# Designing an antibody Fv against bacterial small ribosomal subunit protein bS16

Target: MALKIRLTRIGSRHRPFFRLVVVDSRARRDGRSVSILGYYNPLAQPHQLKIHQEAVLDWLSKGAQPTETVRSLLKQTGVWKRYQLQKEGKPAEEIEQQVAQTLEKMKARVEADVASAAAKKAARTTQPAPSEAPSQDETSEAASA

Starting Fv, numbered sequentially along each chain: VH: QVQLVQSGAEVKKPGSSVKVSCKASGGSLSWNPVSWVRQAPGQGLEWMGWILPVISGTNYAQKFQGRVIITADESSNTAYMELNSLKSEDTAVYYCAKHQVDEKYKRGGDIHDILVIWGQGTMVTVSS VL: DIVLTQTPLSLPVSLGDQASISCRSSQSLLDSNGDNNLHWYLQKPGQSPKLLIYKASNRFSGVPDRFSGSGSGTDFTLKISRVEAEDLGVYFCSQTDESGVYTFGAGTKLELK

Structure prediction before any mutation:
Amino acid sequence: MALKIRLTRIGSRHRPFFRLVVVDSRARRDGRSVSILGYYNPLAQPHQLKIHQEAVLDWLSKGAQPTETVRSLLKQTGVWKRYQLQKEGKPAEEIEQQVAQTLEKMKARVEADVASAAAKKAARTTQPAPSEAPSQDETSEAASA
Amino acid sequence: QVQLVQSGAEVKKPGSSVKVSCKASGGSLSWNPVSWVRQAPGQGLEWMGWILPVISGTNYAQKFQGRVIITADESSNTAYMELNSLKSEDTAVYYCAKHQVDEKYKRGGDIHDILVIWGQGTMVTVSS
Amino acid sequence: DIVLTQTPLSLPVSLGDQASISCRSSQSLLDSNGDNNLHWYLQKPGQSPKLLIYKASNRFSGVPDRFSGSGSGTDFTLKISRVEAEDLGVYFCSQTDESGVYTFGAGTKLELK
Repeated sequence: MALKIRLTRIGSRHRPFFRLVVVDSRARRDGRSVSILGYYNPLAQPHQLKIHQEAVLDWLSKGAQPTETVRSLLKQTGVWKRYQLQKEGKPAEEIEQQVAQTLEKMKARVEADVASAAAKKAARTTQPAPSEAPSQDETSEAASA
Repeated sequence: QVQLVQSGAEVKKPGSSVKVSCKASGGSLSWNPVSWVRQAPGQGLEWMGWILPVISGTNYAQKFQGRVIITADESSNTAYMELNSLKSEDTAVYYCAKHQVDEKYKRGGDIHDILVIWGQGTMVTVSS
Repeated sequence: DIVLTQTPLSLPVSLGDQASISCRSSQSLLDSNGDNNLHWYLQKPGQSPKLLIYKASNRFSGVPDRFSGSGSGTDFTLKISRVEAEDLGVYFCSQTDESGVYTFGAGTKLELK
């Protein structure tokens, strides 16, 4: 079965929105139904992913293969972990607990990575320049946030 | 069957704004874009923009960028188009149209929308 | 932006005639699926536009088989094999691009001689 779950662009190149869809990569000209599974707005803060979670899980169980980008999005929302635990036959209560733990771990890791990047940037702005670079005497620390 | 019912005709003065509503029944607006298309008397159709309500995503035609605001209220199943700084050349019938994805003839390529379900139109007259 | 040029702008006919309307695009409308994203609408007087043909040649549900669409790339044609009174009105071609932008041709008025 060559069912794929992928993104298709629906917005402009400057403000892209994406449609999450399941398609048959081998579909012939006779046409097959294709389901819209959700939408992804990468420009929102935070990024928005609105999906039909139960439909996504159902298509995954039927062997639909997500692209690497879609798989990454499903991991970020816990839907991929939920799929894996359902496939392993875990009881619903355990699935909910493990998914929640995975999401908390990811949140903590993202927060730590943001803090580490900020610390590295702050350390670089306090190092002496090896030579007089073109004027870095403005309030550049305020612009580094 | 989805139906789109628009608000009634309006008469406006130059420099003012108009807000036209488009309420859906028989199906949700949330998961498909809703376009706005206008038609000046005796003229052709002109696409203004669309909104995808579930993420509040908009795409505006260049001509209307900065003057048009398209919004949606998922709880009332209604889309809105607001056009600001009205001029006499904005006199037109304004249509909403719900997108439909063509699900036939797929080979794993891009999926494009078609404007299938149209509202009845709202006449907006701009005159001094 | 893609420009759609319709010819003729006015097409006088008698009932029962065959009618042919052309739409030319400034750029190819063929997408990565091999679909031509060119659509045809009929607007009868006082009514909203109604979809007739999508993706160049596919009749929409409920559209009589006397309507047919053809063409590829930049040149497209709508044919009506035998014009009936309910076919009178203005025909628009329309395109969609990959960014969700829509444009329309100027329209062709099908009217009685």

All structures and outcomes here are computed predictions, not laboratory measurements.

## 1. VH L52F

Problem: What does VH L52F do in CDR-H2?

Solution: Predicted binding is greatly reduced. L52 packs against target Y39, but the mutant cannot be placed confidently on the target. The larger, rigid ring may not fit where leucine does.

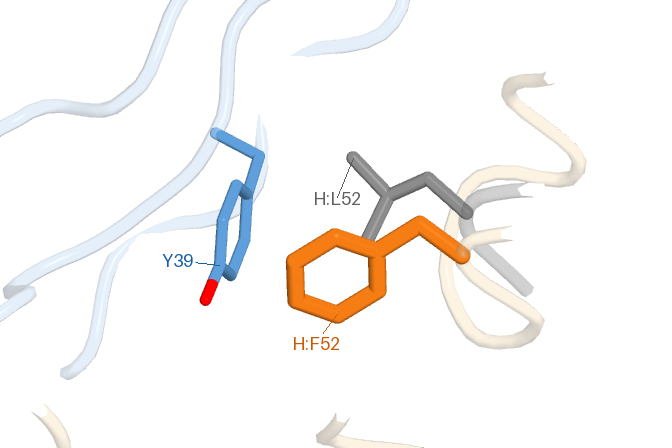
VH L52F beside target Y39, with the old side chain gray, the new one orange and the target blue. Each close-up shows one of several predicted models, with close polar atoms joined by dashes; some don't hold up in repeat predictions, and the text doesn't count them.

## 2. VH I111V

Problem: How does VH I111V, in CDR-H3, compare with the start?

Solution: Predicted binding is essentially unchanged. I111 rests on target V21, while the shorter valine only grazes target R19, suggesting that the V21 contact matters little here. Isoleucine stays.

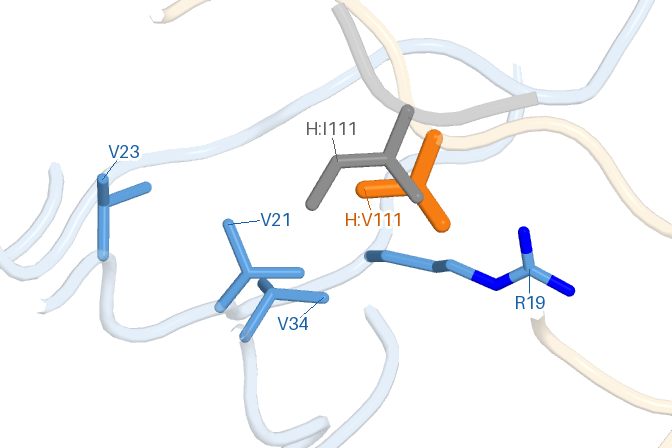
VH I111V with target R19, V21, V23 and V34.

## 3. VH E103D/Y105H and VL S99G

Problem: What happens with VH E103D/Y105H in CDR-H3 and VL S99G in CDR-L3?

Solution: The mutant ranks about level with the start, which is retained. VH E103 and Y105 only skim the target around R32, as VL S99 does along target R9 to R13. The pose shifts, and the smaller replacements touch even less. There was apparently little to lose.

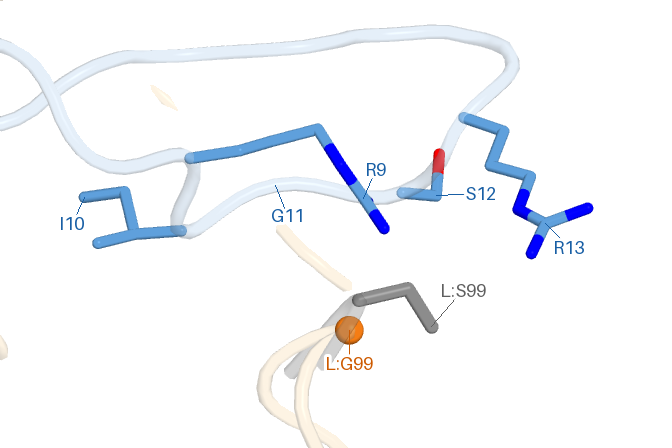
VL S99G with target R9 to R13.

## 4. VH W50I/T58H

Problem: How does CDR-H2 respond to VH W50I/T58H?

Solution: The modelled interaction gets weaker. W50 covers target I10, G11 and F17, whereas isoleucine holds no lasting contact. H58 packs and hydrogen-bonds with target R15, which threonine only brushed. The pose moves, adding contacts elsewhere but breaking the backbone hydrogen bond from VH W31 to target Y39. The gains may not offset losing that bond and the broad indole ring.

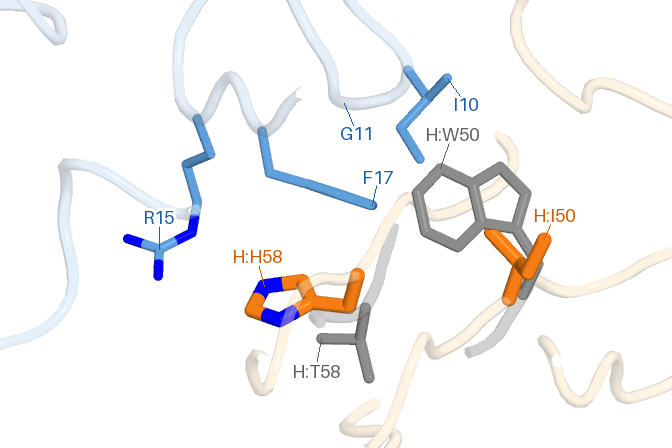
VH W50I/T58H with target I10, G11, R15 and F17.

## 5. VH L52G/V101L/R107M

Problem: What follows from VH L52G/V101L/R107M, across CDR-H2 and CDR-H3?

Solution: Predicted binding is far weaker. Originally L52 lies on target Y39, V101 lies on target I36, and R107 grazes target S25. The mutant has no reliable pose. Removing the leucine side chain is a plausible cause, but its effect cannot be separated from the others.

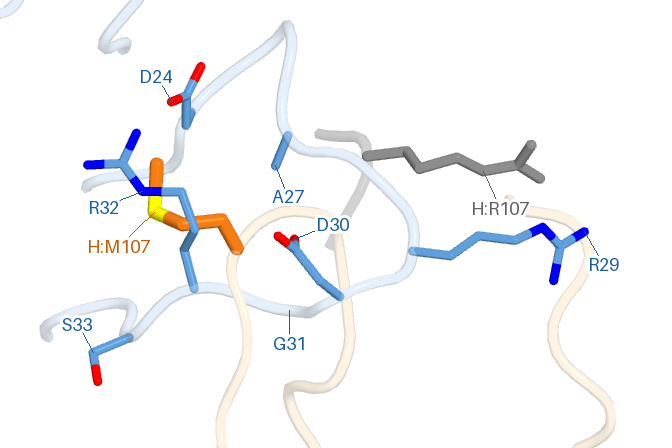
VH R107M, laid onto the earlier pose, with target D24, A27 and R29 to S33.

## 6. VH W50Y/I55Y/G108W

Problem: How does the aromatic combination VH W50Y/I55Y/G108W fare?

Solution: It ranks far lower, and its placement is uncertain. It alters both W50 and I55, the latter nestled among target F17, Y39, N41 and Q48. It also puts a bulky ring at G108, which lightly touched target R6. Crowding or lost packing could be responsible.

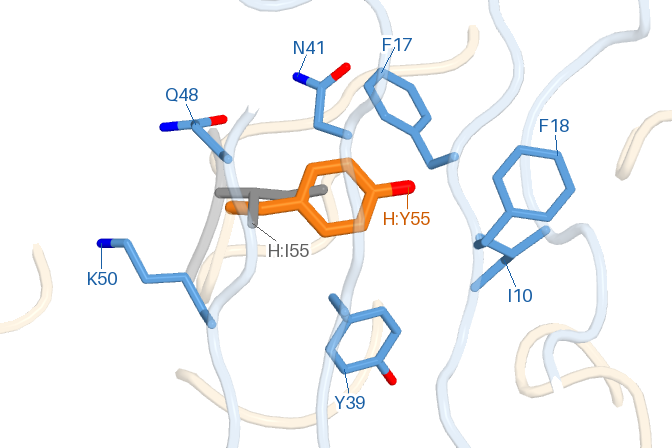
VH I55Y, laid onto the earlier pose, with target F17, Y39, N41, Q48 and K50.

## 7. VL G100L

Problem: What is the effect of VL G100L in CDR-L3?

Solution: Predicted binding is improved, making this the best design so far. Glycine hardly reaches target I10, but leucine packs against it. Burying these hydrophobic side chains together probably explains the gain.

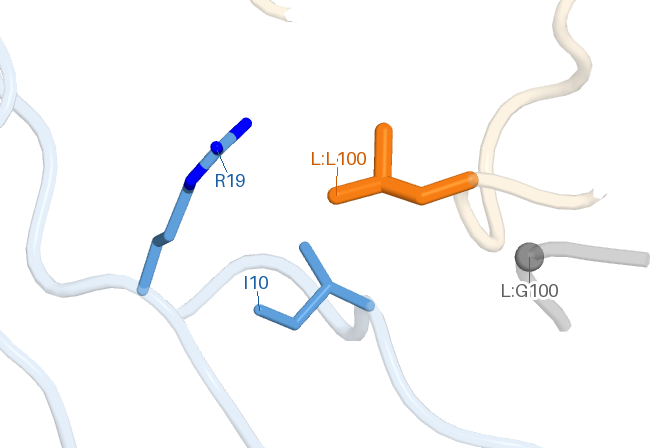
VL G100L with target I10 and R19.

## 8. VH V101P and VL D97N

Problem: What comes of adding VH V101P and VL D97N?

Solution: The modelled interaction gets stronger, and both are carried forward. VH V101 only brushes target R19 and I36 in the preceding design, while proline packs on I36. VH K106 gains packing on target V34, and VH I111 on target I36. Proline may settle the loop. VL 97 has no persistent contact in either form, though removing its charge could contribute.

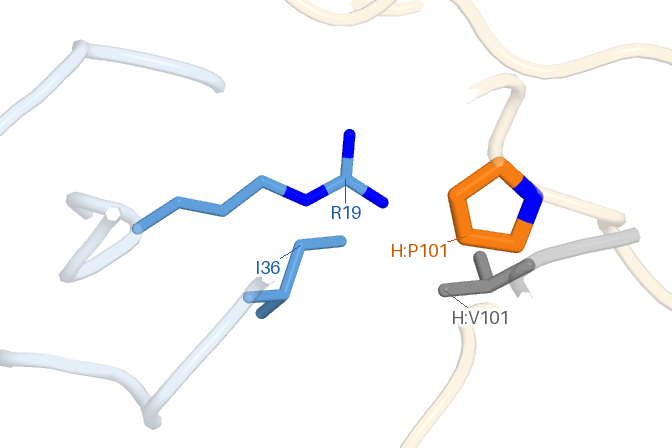
VH V101P with target R19 and I36, the old binder laid onto the new pose.

## 9. VH P101Y and VL S99W/L100F

Problem: How do VH P101Y and VL S99W/L100F affect the best design so far?

Solution: Predicted binding is stronger, so all three are kept. VH Y101 extends proline's contact with target I36 to V34 and S35, and hydrogen-bonds to the I36 backbone. VL W99 trades serine's hydrogen bond to the target G11 backbone for packing on R9, S12 and R13. VL F100 spreads from target I10 onto R9 and G11.

The pose shifts, bringing VH Y105 onto target V23 and S33 as VH K106 leaves V34. Flat rings plausibly suit the arginines and exposed backbone, but no single substitution can be credited.

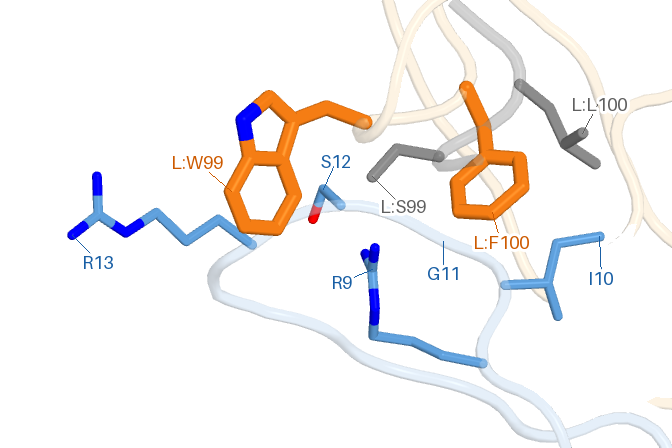
VL S99W/L100F with target R9 to R13, the old binder laid onto the new pose.

## 10. VH E103V/D110S

Problem: What does VH E103V/D110S do in CDR-H3?

Solution: Predicted binding drops sharply. Valine preserves the backbone-to-backbone hydrogen bond of E103 with target V34. Serine, however, loses the salt bridge, packing and hydrogen bond that D110 makes with target R9. VH Y101 also loses its bond to target I36. The missing charge pair is a likely cause, although neither substitution is tested alone.

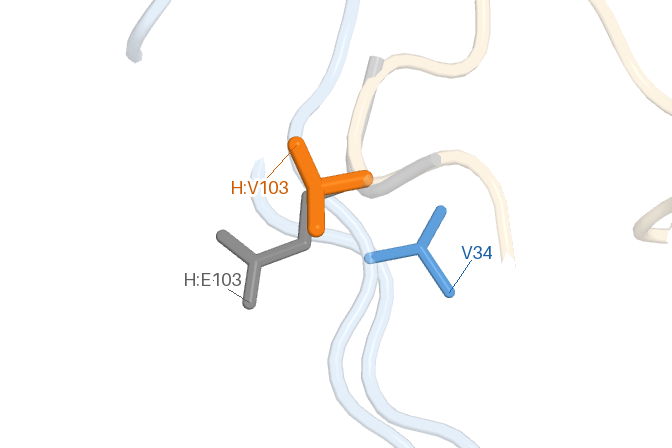
VH E103V with target V34.

## 11. VH L52V/G108T and VL F100I

Problem: Where does VH L52V/G108T with VL F100I rank?

Solution: It falls far below the best design so far. VH V52 still packs on target Y39, while VH T108 loses glycine's faint touch on target R32. VL I100 keeps target I10 but gives up R9 and G11. In the shifted pose, VH W31 stops packing on target Y39. The smaller side chains may support the interface less well.

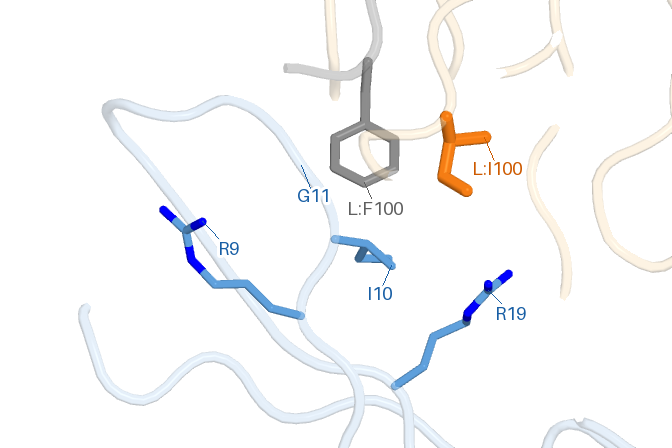
VL F100I with target R9, I10, G11 and R19.

## 12. VH Y101F/K106R

Problem: What results from the chemically similar replacements VH Y101F/K106R?

Solution: The modelled interaction gets much weaker. F101 retains neither tyrosine's packing on target V34 to I36 nor its hydrogen bond. R106 grazes target V34 and S35, where lysine grazed R32. The pose moves, and VH E103 loses its backbone bond to target V34. Tyrosine's hydroxyl may anchor the loop, though K106R could share the blame.

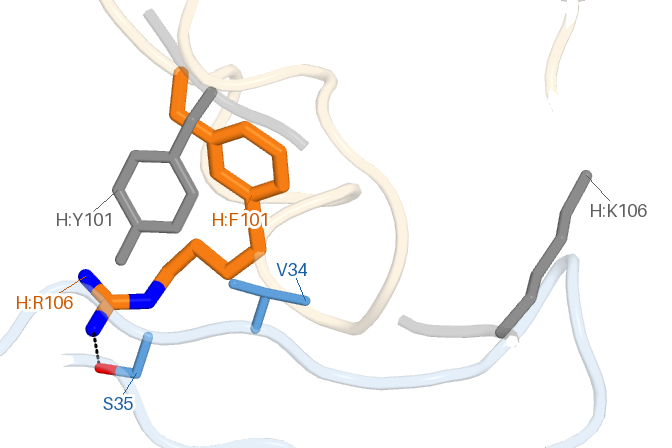
VH Y101F/K106R with target V34 and S35, the old binder laid onto the new pose.

## 13. VH Y101V

Problem: What happens when VH Y101V restores the starting residue?

Solution: Predicted binding is greatly reduced. Valine scarcely reaches target I36, and the pose shifts. The backbone bonds of VH E103 to target V34 and VH Y105 to target R32 both disappear. This lone substitution suggests that tyrosine helps hold the neighbouring loop against the target.

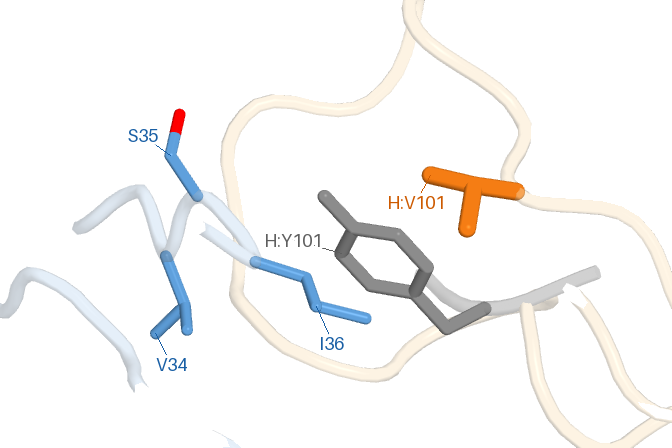
VH Y101V with target V34, S35 and I36.

## 14. VH Y101T/E103P and VL W99S

Problem: How does VH Y101T/E103P behave together with VL W99S?

Solution: The mutant ranks much lower. As the pose changes, VH T101 and P103 lose steady contact with the target's V34 to I36 stretch. Threonine is probably too short to stand in for tyrosine, and proline has no backbone NH to donate. VL S99 only brushes target R9, giving up tryptophan's packing. Any of these losses could contribute.

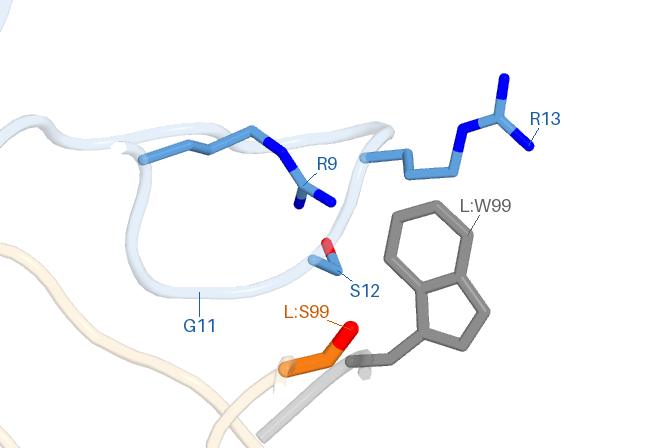
VL W99S with target R9, G11, S12 and R13.

## 15. VH Y101L

Problem: What does leucine do in VH Y101L?

Solution: Predicted binding is much weaker. L101 makes no lasting target contact, the pose shifts, and VH E103 and Y105 again lose their backbone bonds. Hydrophobic bulk alone seems unable to replace tyrosine's ring and hydroxyl.

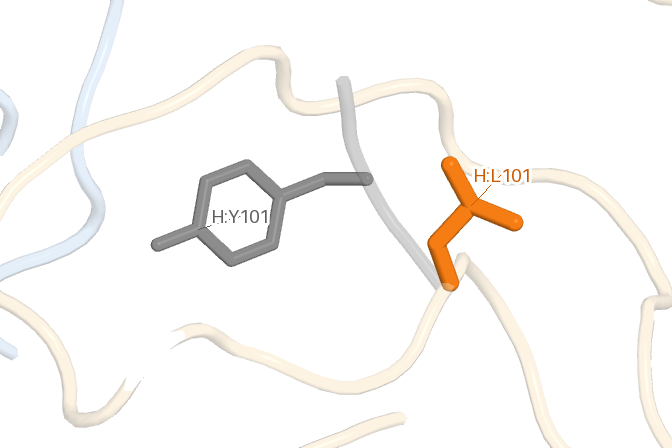
VH Y101L, the old binder laid onto the new pose, with no target residue close enough to draw.

## 16. VH I55L/G109N

Problem: What is the outcome of VH I55L/G109N?

Solution: The modelled interaction weakens greatly. L55 keeps most of isoleucine's packing but loses target N41, and N109 loses glycine's light contact with target R6 and T8. In the altered pose, VH Y101 and E103 lose their hydrogen bonds to target I36 and V34. The loop may need glycine's flexibility, but the local changes alone do not explain so large a drop.

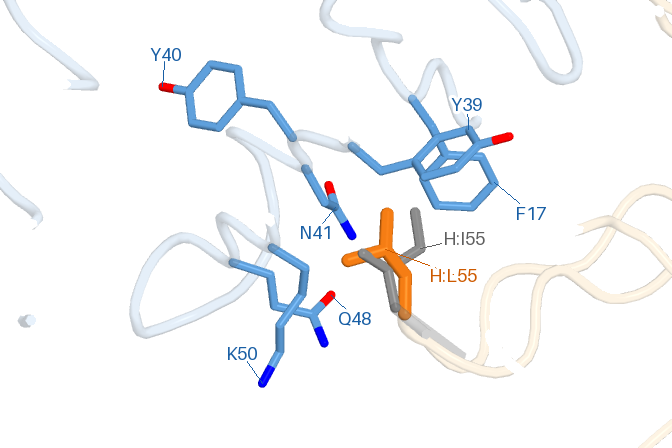
VH I55L with target F17, Y39, N41, Q48 and K50.

## The best design and what bS16 favors

Mutant 9 is the overall best, with a confidently modelled interface and far stronger predicted binding than the start. It carries VH V101Y and VL D97N/S99W/G100F.

Final sequence: VH: QVQLVQSGAEVKKPGSSVKVSCKASGGSLSWNPVSWVRQAPGQGLEWMGWILPVISGTNYAQKFQGRVIITADESSNTAYMELNSLKSEDTAVYYCAKHQYDEKYKRGGDIHDILVIWGQGTMVTVSS VL: DIVLTQTPLSLPVSLGDQASISCRSSQSLLDSNGDNNLHWYLQKPGQSPKLLIYKASNRFSGVPDRFSGSGSGTDFTLKISRVEAEDLGVYFCSQTNEWFVYTFGAGTKLELK

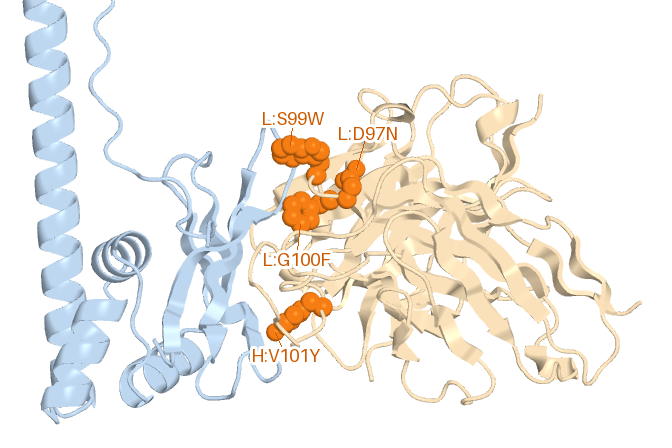
The final complex, with the target pale blue, the binder pale orange and side chains that differ from the start as orange spheres.

The predictions favor tyrosine at VH 101, packing along target V34 to I36 and hydrogen-bonding to the backbone, while VH 103 and 105 pair with the backbone of target V34 and R32. Along target R9 to R13, they favor large aromatics at VL 99 and 100. The acidic VH D110 and D113 complement target R9 and R19, though D113 is never varied. Hydrophobic VH W31, L52, V54 and I55 surround target Y39, and VH W50 covers target I10, G11 and F17.

The clearest things to avoid are phenylalanine at VH 52 and valine or leucine in place of VH Y101. Combinations that replace VH W50, I55, G108, G109 or D110, or shrink VL W99 or F100, also rank lower, although the individual costs remain uncertain.